# Substitutions in a minibinder against a MyfA/PsaA family fimbrial adhesin

A proline in one strand of the target, a MyfA/PsaA family fimbrial adhesin from Enterobacterales, formed a distinctive nonpolar patch on which several side chains of a 93-residue minibinder converged. All structures were computed, as was every judgment that a substitution strengthened, weakened or preserved binding; nothing was measured.

Target sequence: MTSSNIVRTAVTTFILACVSSSAFAVNDIDVIDPESVTASVDVKASGVHTYEVTPEGPLIAGKLQEDARIFSIRMHNDTPHTGFNVIPSDPSAYMTNGDSKIPMHCGDMTWAQDHWWVENTGDSNVMFTFAKGAMLVPGTYKATLTVNTYVQ

Starting binder sequence: SSSLIRVRFIITQDADGRVDVDPEFEIEDSSARVSIEIDDDGTVKLRVEFPDGSVVDLKSSVTRDSDGNEVELTAKFRDSKGNETSLVIVLKL

Here is the predicted structure of the unmutated complex.
Amino acid sequence: MTSSNIVRTAVTTFILACVSSSAFAVNDIDVIDPESVTASVDVKASGVHTYEVTPEGPLIAGKLQEDARIFSIRMHNDTPHTGFNVIPSDPSAYMTNGDSKIPMHCGDMTWAQDHWWVENTGDSNVMFTFAKGAMLVPGTYKATLTVNTYVQ
Amino acid sequence: SSSLIRVRFIITQDADGRVDVDPEFEIEDSSARVSIEIDDDGTVKLRVEFPDGSVVDLKSSVTRDSDGNEVELTAKFRDSKGNETSLVIVLKL
Repeated sequence: MTSSNIVRTAVTTFILACVSSSAFAVNDIDVIDPESVTASVDVKASGVHTYEVTPEGPLIAGKLQEDARIFSIRMHNDTPHTGFNVIPSDPSAYMTNGDSKIPMHCGDMTWAQDHWWVENTGDSNVMFTFAKGAMLVPGTYKATLTVNTYVQ
Repeated sequence: SSSLIRVRFIITQDADGRVDVDPEFEIEDSSARVSIEIDDDGTVKLRVEFPDGSVVDLKSSVTRDSDGNEVELTAKFRDSKGNETSLVIVLKL
């Protein structure tokens, strides 16, 4: 039985062990000679699907003066596949904050039939954005996405 | 970007349908302070505080049921002037 695996490539600076029922803080990471420092937490890595989600914020309330990056997703599946689907729960692809609804755009995928798709037998890294001119209000913007792979 | 840290959530679903969410971060500012809390149900909270007073708060949680797995990712950004935005991304797997 494998209860945990470490998935880590490239540079690693420390590993955080899980502590049951107790909160603990990782000590500050000090880099005496400022260089790029990579740190990681133990990851179970025996999965068929891996999704890496990177929040790209911050987003500033007000009218966007340029396209704004919201988050990106890198999608991976060990099983042979044709590509990936990303299906928003709202067919207008809104992120919603109360009455404020702002459509997401993703130029890395094709939009058709109320969802995004990308044909790629390997990994796909895709960036979601709000368009220039969108009016952001203070609060929380939320979206729900179904992510899966497809085979043709 | 003004961010001196890159953070991403690595979400792995294995063949048995088990889902794990782990933070990965790269810090390019030795003055940033990082706090990580992981509780018994796998909820992950990460806070990064920068010397200029700006803050990034990240949270992940997983709901597992007979209909599948759902991962909720929350990112809150507060700049040095106190302006705050939040994002919630829910992935259904």

That proline, target P55, was met by binder F9, A75 and F77. The binder's first strand paired through backbone hydrogen bonds with target H49, Y51 and V53, and its seventh with the target segment from G139 to V147. Each round applied substitutions to the template, the best design up to that point. The modelled pose shifted in every round, so contacts could also change far from a substitution.

## Round 1: D14->A/L87->V/L93->E

D14->A/L87->V/L93->E was predicted to be strongly detrimental to binding relative to the starting template, which was retained. Binder L93 had packed on target Y51, whereas E93 hydrogen-bonded to target H49 instead. Binder V87 kept the leucine's contact with target I70 and added L59, while position 14 only grazed the target with either side chain. Trading nonpolar packing on an aromatic ring for a charged group was a plausible cause, but no substitution was tested alone.

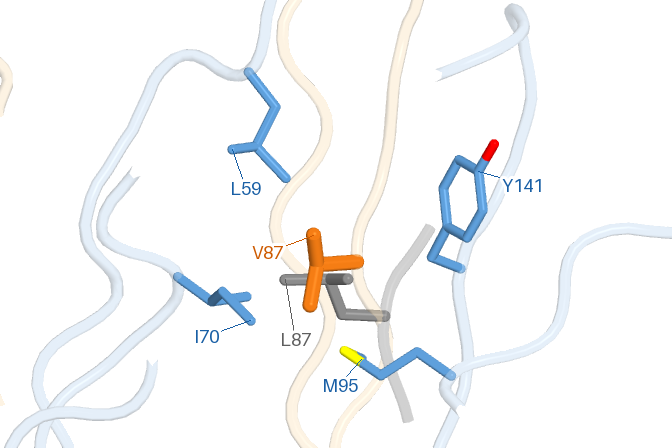
Binder L87->V near target L59, I70, M95 and Y141, with the old side chain gray, the new one orange and target residues blue. These views use one predicted model apiece and draw its polar contacts as dashes; some don't hold up in repeat predictions, and the text doesn't count them.

## Round 2: P23->I/I36->V

According to the structural model, P23->I/I36->V increased binding, and this design became the template. Binder position 23, in the second strand, made no stable target contact before or after, and shortening I36 in the third strand removed its packing on target L16. Elsewhere, binder V7 gained target P55 and binder R8 lost target T54. These contacts did not clearly explain the gain. Replacing proline restores a backbone NH and may have regularized the strand, though the two substitutions were not separated.

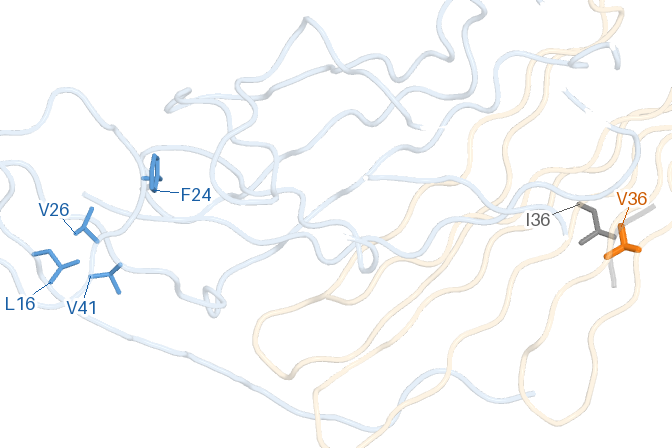
Binder I36->V with target L16, F24, V26 and V41.

## Round 3: F9->Y/S86->T

When F9->Y/S86->T was introduced, predicted binding stayed about level, and the template was kept. Binder Y9 preserved the phenylalanine's backbone bond to target V53 and its packing on P55, as suits a similar aromatic ring. Binder T86 still paired with target G139 and Y141 and packed on T140, but lost the serine's hydrogen bond to T140. New contacts near the target's N-terminus brought no evident net benefit.

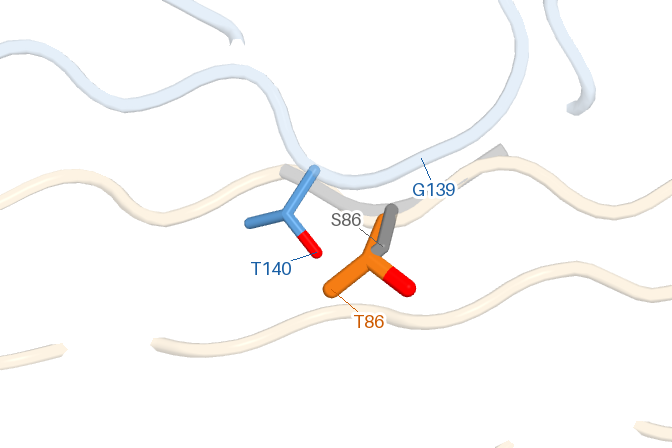
Binder S86->T with target G139 and T140, the old binder superposed on the new pose.

## Round 4: F9->Y/T85->S/S86->T

For F9->Y/T85->S/S86->T, the prediction was that binding improved, and all three substitutions entered the template. Binder S85, in the seventh strand, kept the threonine's packing on target L59 and its hydrogen bond to that residue's backbone, and also packed on P58. Binder Y9 added packing on target V53, while T86 behaved as in round 3. Binder F77 and D79 gained target E56 and P58, respectively, and binder R8 shifted its packing from target E52 to T54.

Only T85->S distinguished this design from that of round 3, so it appeared responsible, at least alongside the other two. Removing a methyl group while keeping the hydroxyl may have let the binder settle closer to this target loop.

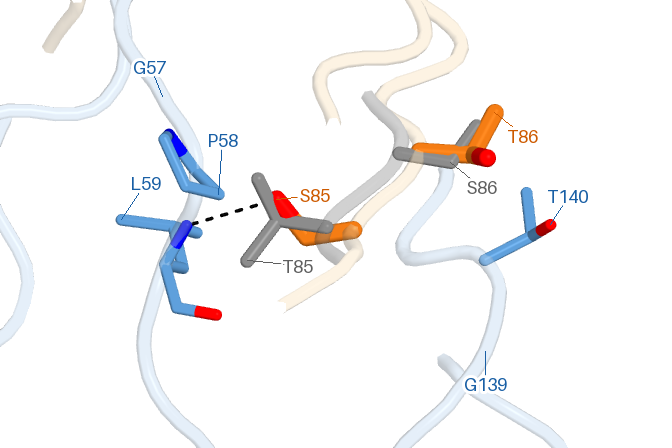
Binder T85->S/S86->T with target G57, P58, L59, G139 and T140, the old binder superposed on the new pose.

## Round 5: S2->A/E26->F

With S2->A/E26->F, computed binding held, and the template was unchanged. Neither binder position, one in a loop and one in the second strand, engaged the target consistently before or after. The new aromatic ring thus found no lasting partner. A backbone hydrogen bond from binder L93 to target K44 appeared without evident benefit.

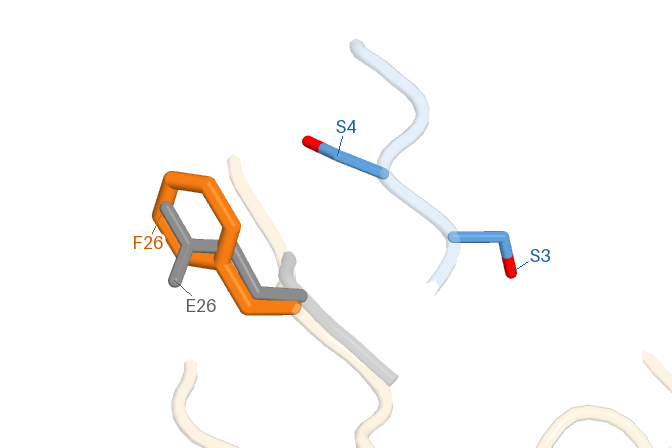
Binder E26->F with target S3 and S4, the old binder superposed on the new pose.

## Round 6: E28->A/K92->R

A binder carrying E28->A/K92->R was expected to have about the same affinity, and it was not adopted. Binder loop position 28 remained free of stable target contacts. Like the lysine, binder R92 packed on target T144 and T146 and paired with the backbone of L145 and V147. Both residues offer a long aliphatic stem, which probably served the threonines equally well.

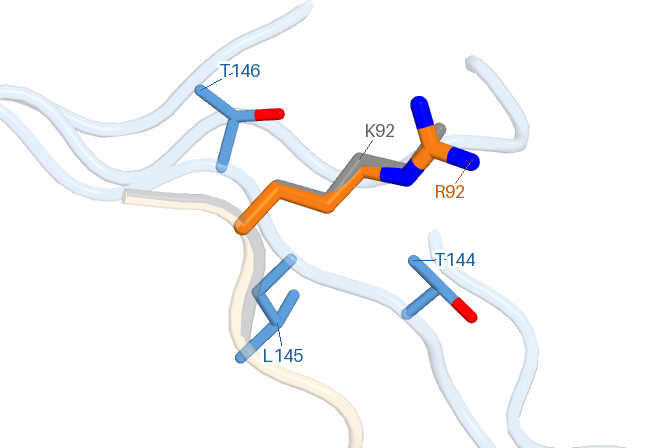
Binder K92->R with target T144, L145 and T146.

## Round 7: S2->A/R33->E/R64->I

S2->A/R33->E/R64->I was predicted to be neutral for binding, so the template stood. None of these binder positions had a persistent target contact in either design, which may explain why reversing a charge in the third strand and removing one in the fifth mattered little. Binder F25 picked up target L16, and binder N83 target P58, to no clear effect.

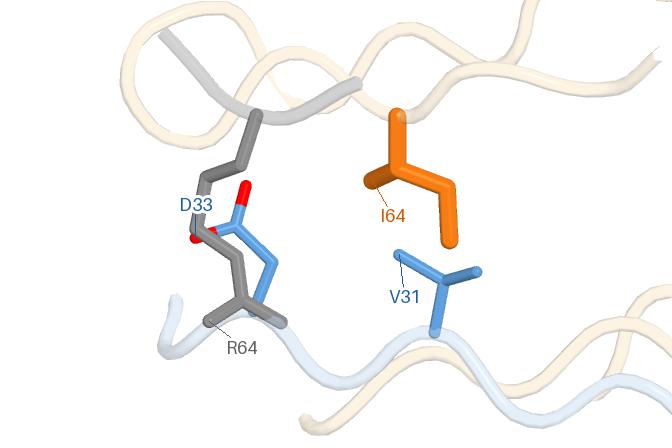
Binder R64->I with target V31 and D33, the old binder superposed on the new pose.

## Round 8: F25->Y/R33->E

In the model, F25->Y/R33->E left binding essentially unaffected and was not carried forward. Binder F25 had only brushed target L16, and the more polar Y25 had no regular partner. Binder E33 again made no stable contact, so there was apparently little to lose at either position.

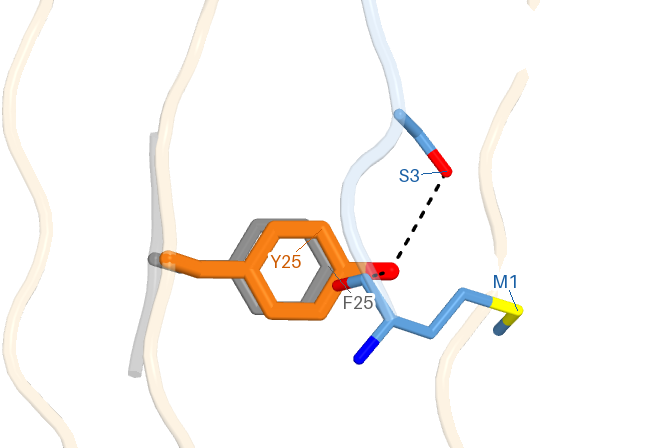
Binder F25->Y with target M1 and S3, the old binder superposed on the new pose.

## Round 9: R8->K/D22->L

Introducing R8->K/D22->L gave steady predicted binding, and the template remained. Binder K8 preserved the arginine's salt bridge to target E52 and packed on that residue in place of T54, suggesting that either positive charge sufficed. Binder D22 had scarcely reached target C18, whereas L22 packed on target I15, L16 and A17. Leucine suits that hydrophobic stretch, yet the pair produced no net gain.

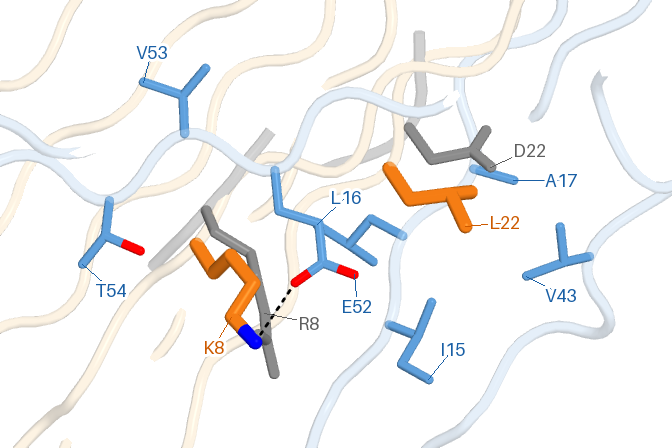
Binder R8->K/D22->L with target I15, L16, A17, V43, E52, V53 and T54.

## Round 10: Q13->I/S30->E/L87->I

The computed result for Q13->I/S30->E/L87->I was that binding held steady, leaving the template in place. Binder I13 kept the backbone bond to target H49 and added packing on H49 and Y51. Binder I87 stayed on target I70 but exchanged M95 for P55, remaining in nonpolar surroundings. Binder E30 lost the serine's marginal contact with target D30 and V31. The gains and losses may have been small or offsetting.

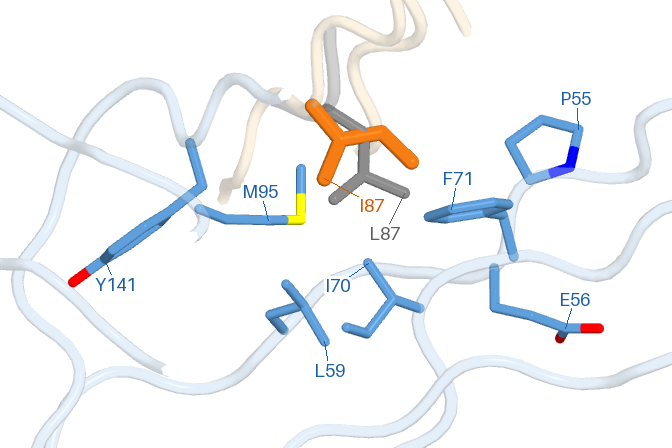
Binder L87->I with target P55, E56, L59, I70, F71, M95 and Y141, the old binder superposed on the new pose.

## Round 11: Q13->R/F25->Y

Under Q13->R/F25->Y, modelled binding also held, and neither substitution was kept. Binder R13 made the same backbone bond to target H49 as glutamine and isoleucine had, suggesting that this position contributed mainly through its main chain. Binder position 25 traded a faint contact with target L16 for an equally faint one with target V11.

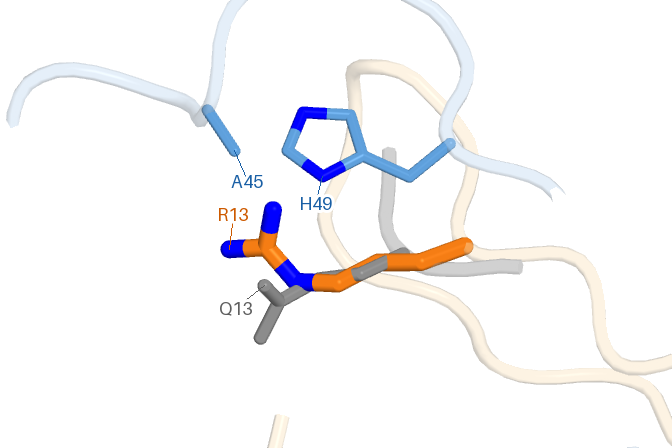
Binder Q13->R with target A45 and H49.

## Round 12: R33->K/S35->Y

Affinity was expected to remain about the same with R33->K/S35->Y, and the template was retained. Both binder positions, in the third strand, had lacked stable target contacts. K33 now grazed target V26, and Y35 grazed target A25 and V26, probably too lightly to matter.

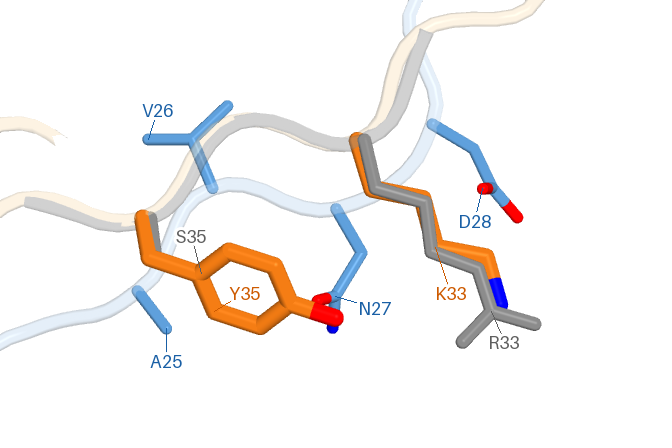
Binder R33->K/S35->Y with target A25, V26, N27 and D28.

## Round 13: D20->N/V88->T/I89->P

D20->N/V88->T/I89->P was computed to be neutral relative to the template and was not adopted. Binder T88 retained the valine's backbone bonds to target Y141 and A143 and its packing on K142, but lost T140. Binder P89 packed on target F71, as isoleucine had, and binder N20 came only loosely against target D42 and K44.

Proline usually disrupts strands, but may have been tolerated because position 89 donated no backbone hydrogen bond to the target. Nearby, binder T86 lost its bond to target G139 and binder L91 left target L145, while binder L87 gained target L59 and F130.

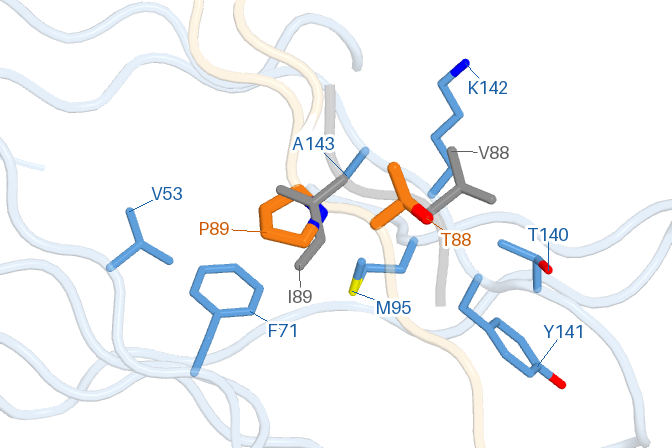
Binder V88->T/I89->P with target V53, F71, M95, T140, Y141, K142 and A143.

## Round 14: R18->K/L46->V/D65->N

The structural model indicated that R18->K/L46->V/D65->N left binding about the same, so the template was kept. None of these binder positions had a stable target contact beforehand. Afterwards, K18 brushed target V19, S21 and S22, V46 brushed target L16, and N65 remained unengaged. A salt bridge between binder E72 and target K142 disappeared without apparent penalty.

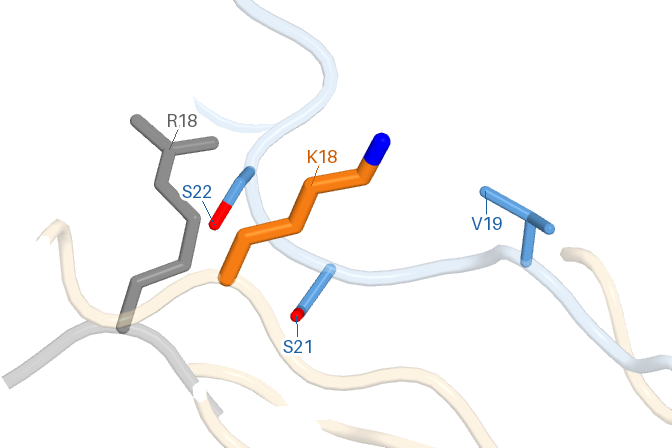
Binder R18->K with target V19, S21 and S22.

## Round 15: F25->L/V36->R/F77->V

When F25->L/V36->R/F77->V was introduced, predicted binding was again steady, and the template stood. Binder F77 had spanned target P55 through P58, whereas the smaller V77 reached only P58. Binder position 36 moved from target F24 to F14, and position 25 remained marginal. Binder D79 lost target P58 and binder E72 lost its salt bridge, while binder L87 gained target P55. That may have compensated in part, but the contacts did not fully explain the tolerance.

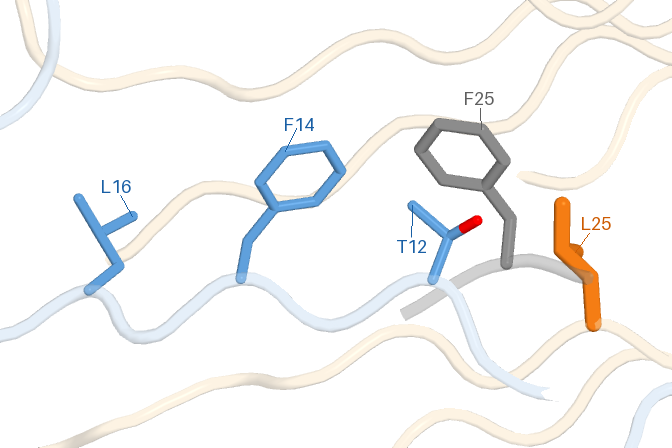
Binder F25->L with target T12, F14 and L16.

## The best design

The best design was that of round 4, carrying F9->Y/P23->I/I36->V/T85->S/S86->T. It was predicted to bind far better than the starting design, and its interface was modelled with confidence.

Final binder sequence: SSSLIRVRYIITQDADGRVDVDIEFEIEDSSARVSVEIDDDGTVKLRVEFPDGSVVDLKSSVTRDSDGNEVELTAKFRDSKGNESTLVIVLKL

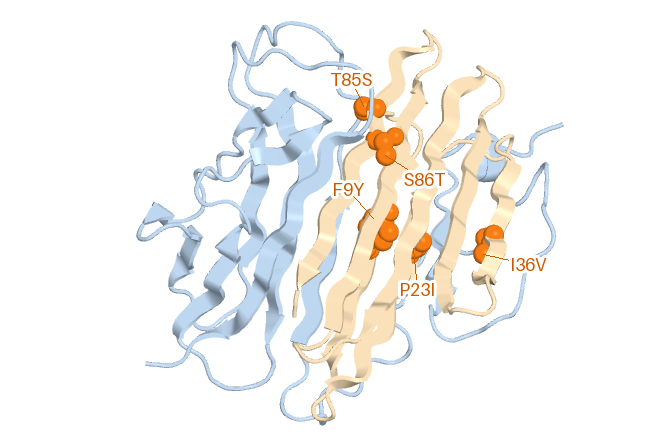
The final complex, with the target pale blue, the binder pale orange and side chains that differ from the start as orange spheres.

## What the target wants from a binder

The predictions favored backbone pairing along two target strands: binder positions 9, 11 and 13 against target V53, Y51 and H49, and binder positions 86, 88, 90 and 92 against target G139 to V147. Nonpolar side chains filled out the interface, with binder V7, A75, F77 and an aromatic residue at 9 around target P55, leucine or isoleucine at 87 on target I70, and binder I11 and L93 on target Y51. A small hydroxyl side chain was favored at binder position 85, beside target P58 and L59. Lysine and arginine both suited binder position 8, opposite target E52, and position 92, over target T144 and T146.

The predictions argued against D14->A/L87->V/L93->E, which made a charged residue at binder position 93 suspect, though unproven as the cause. They gave little reason to alter binder positions that lacked target contacts, apart from P23->I in combination with I36->V, or to pursue extra packing on the target's N-terminal segment.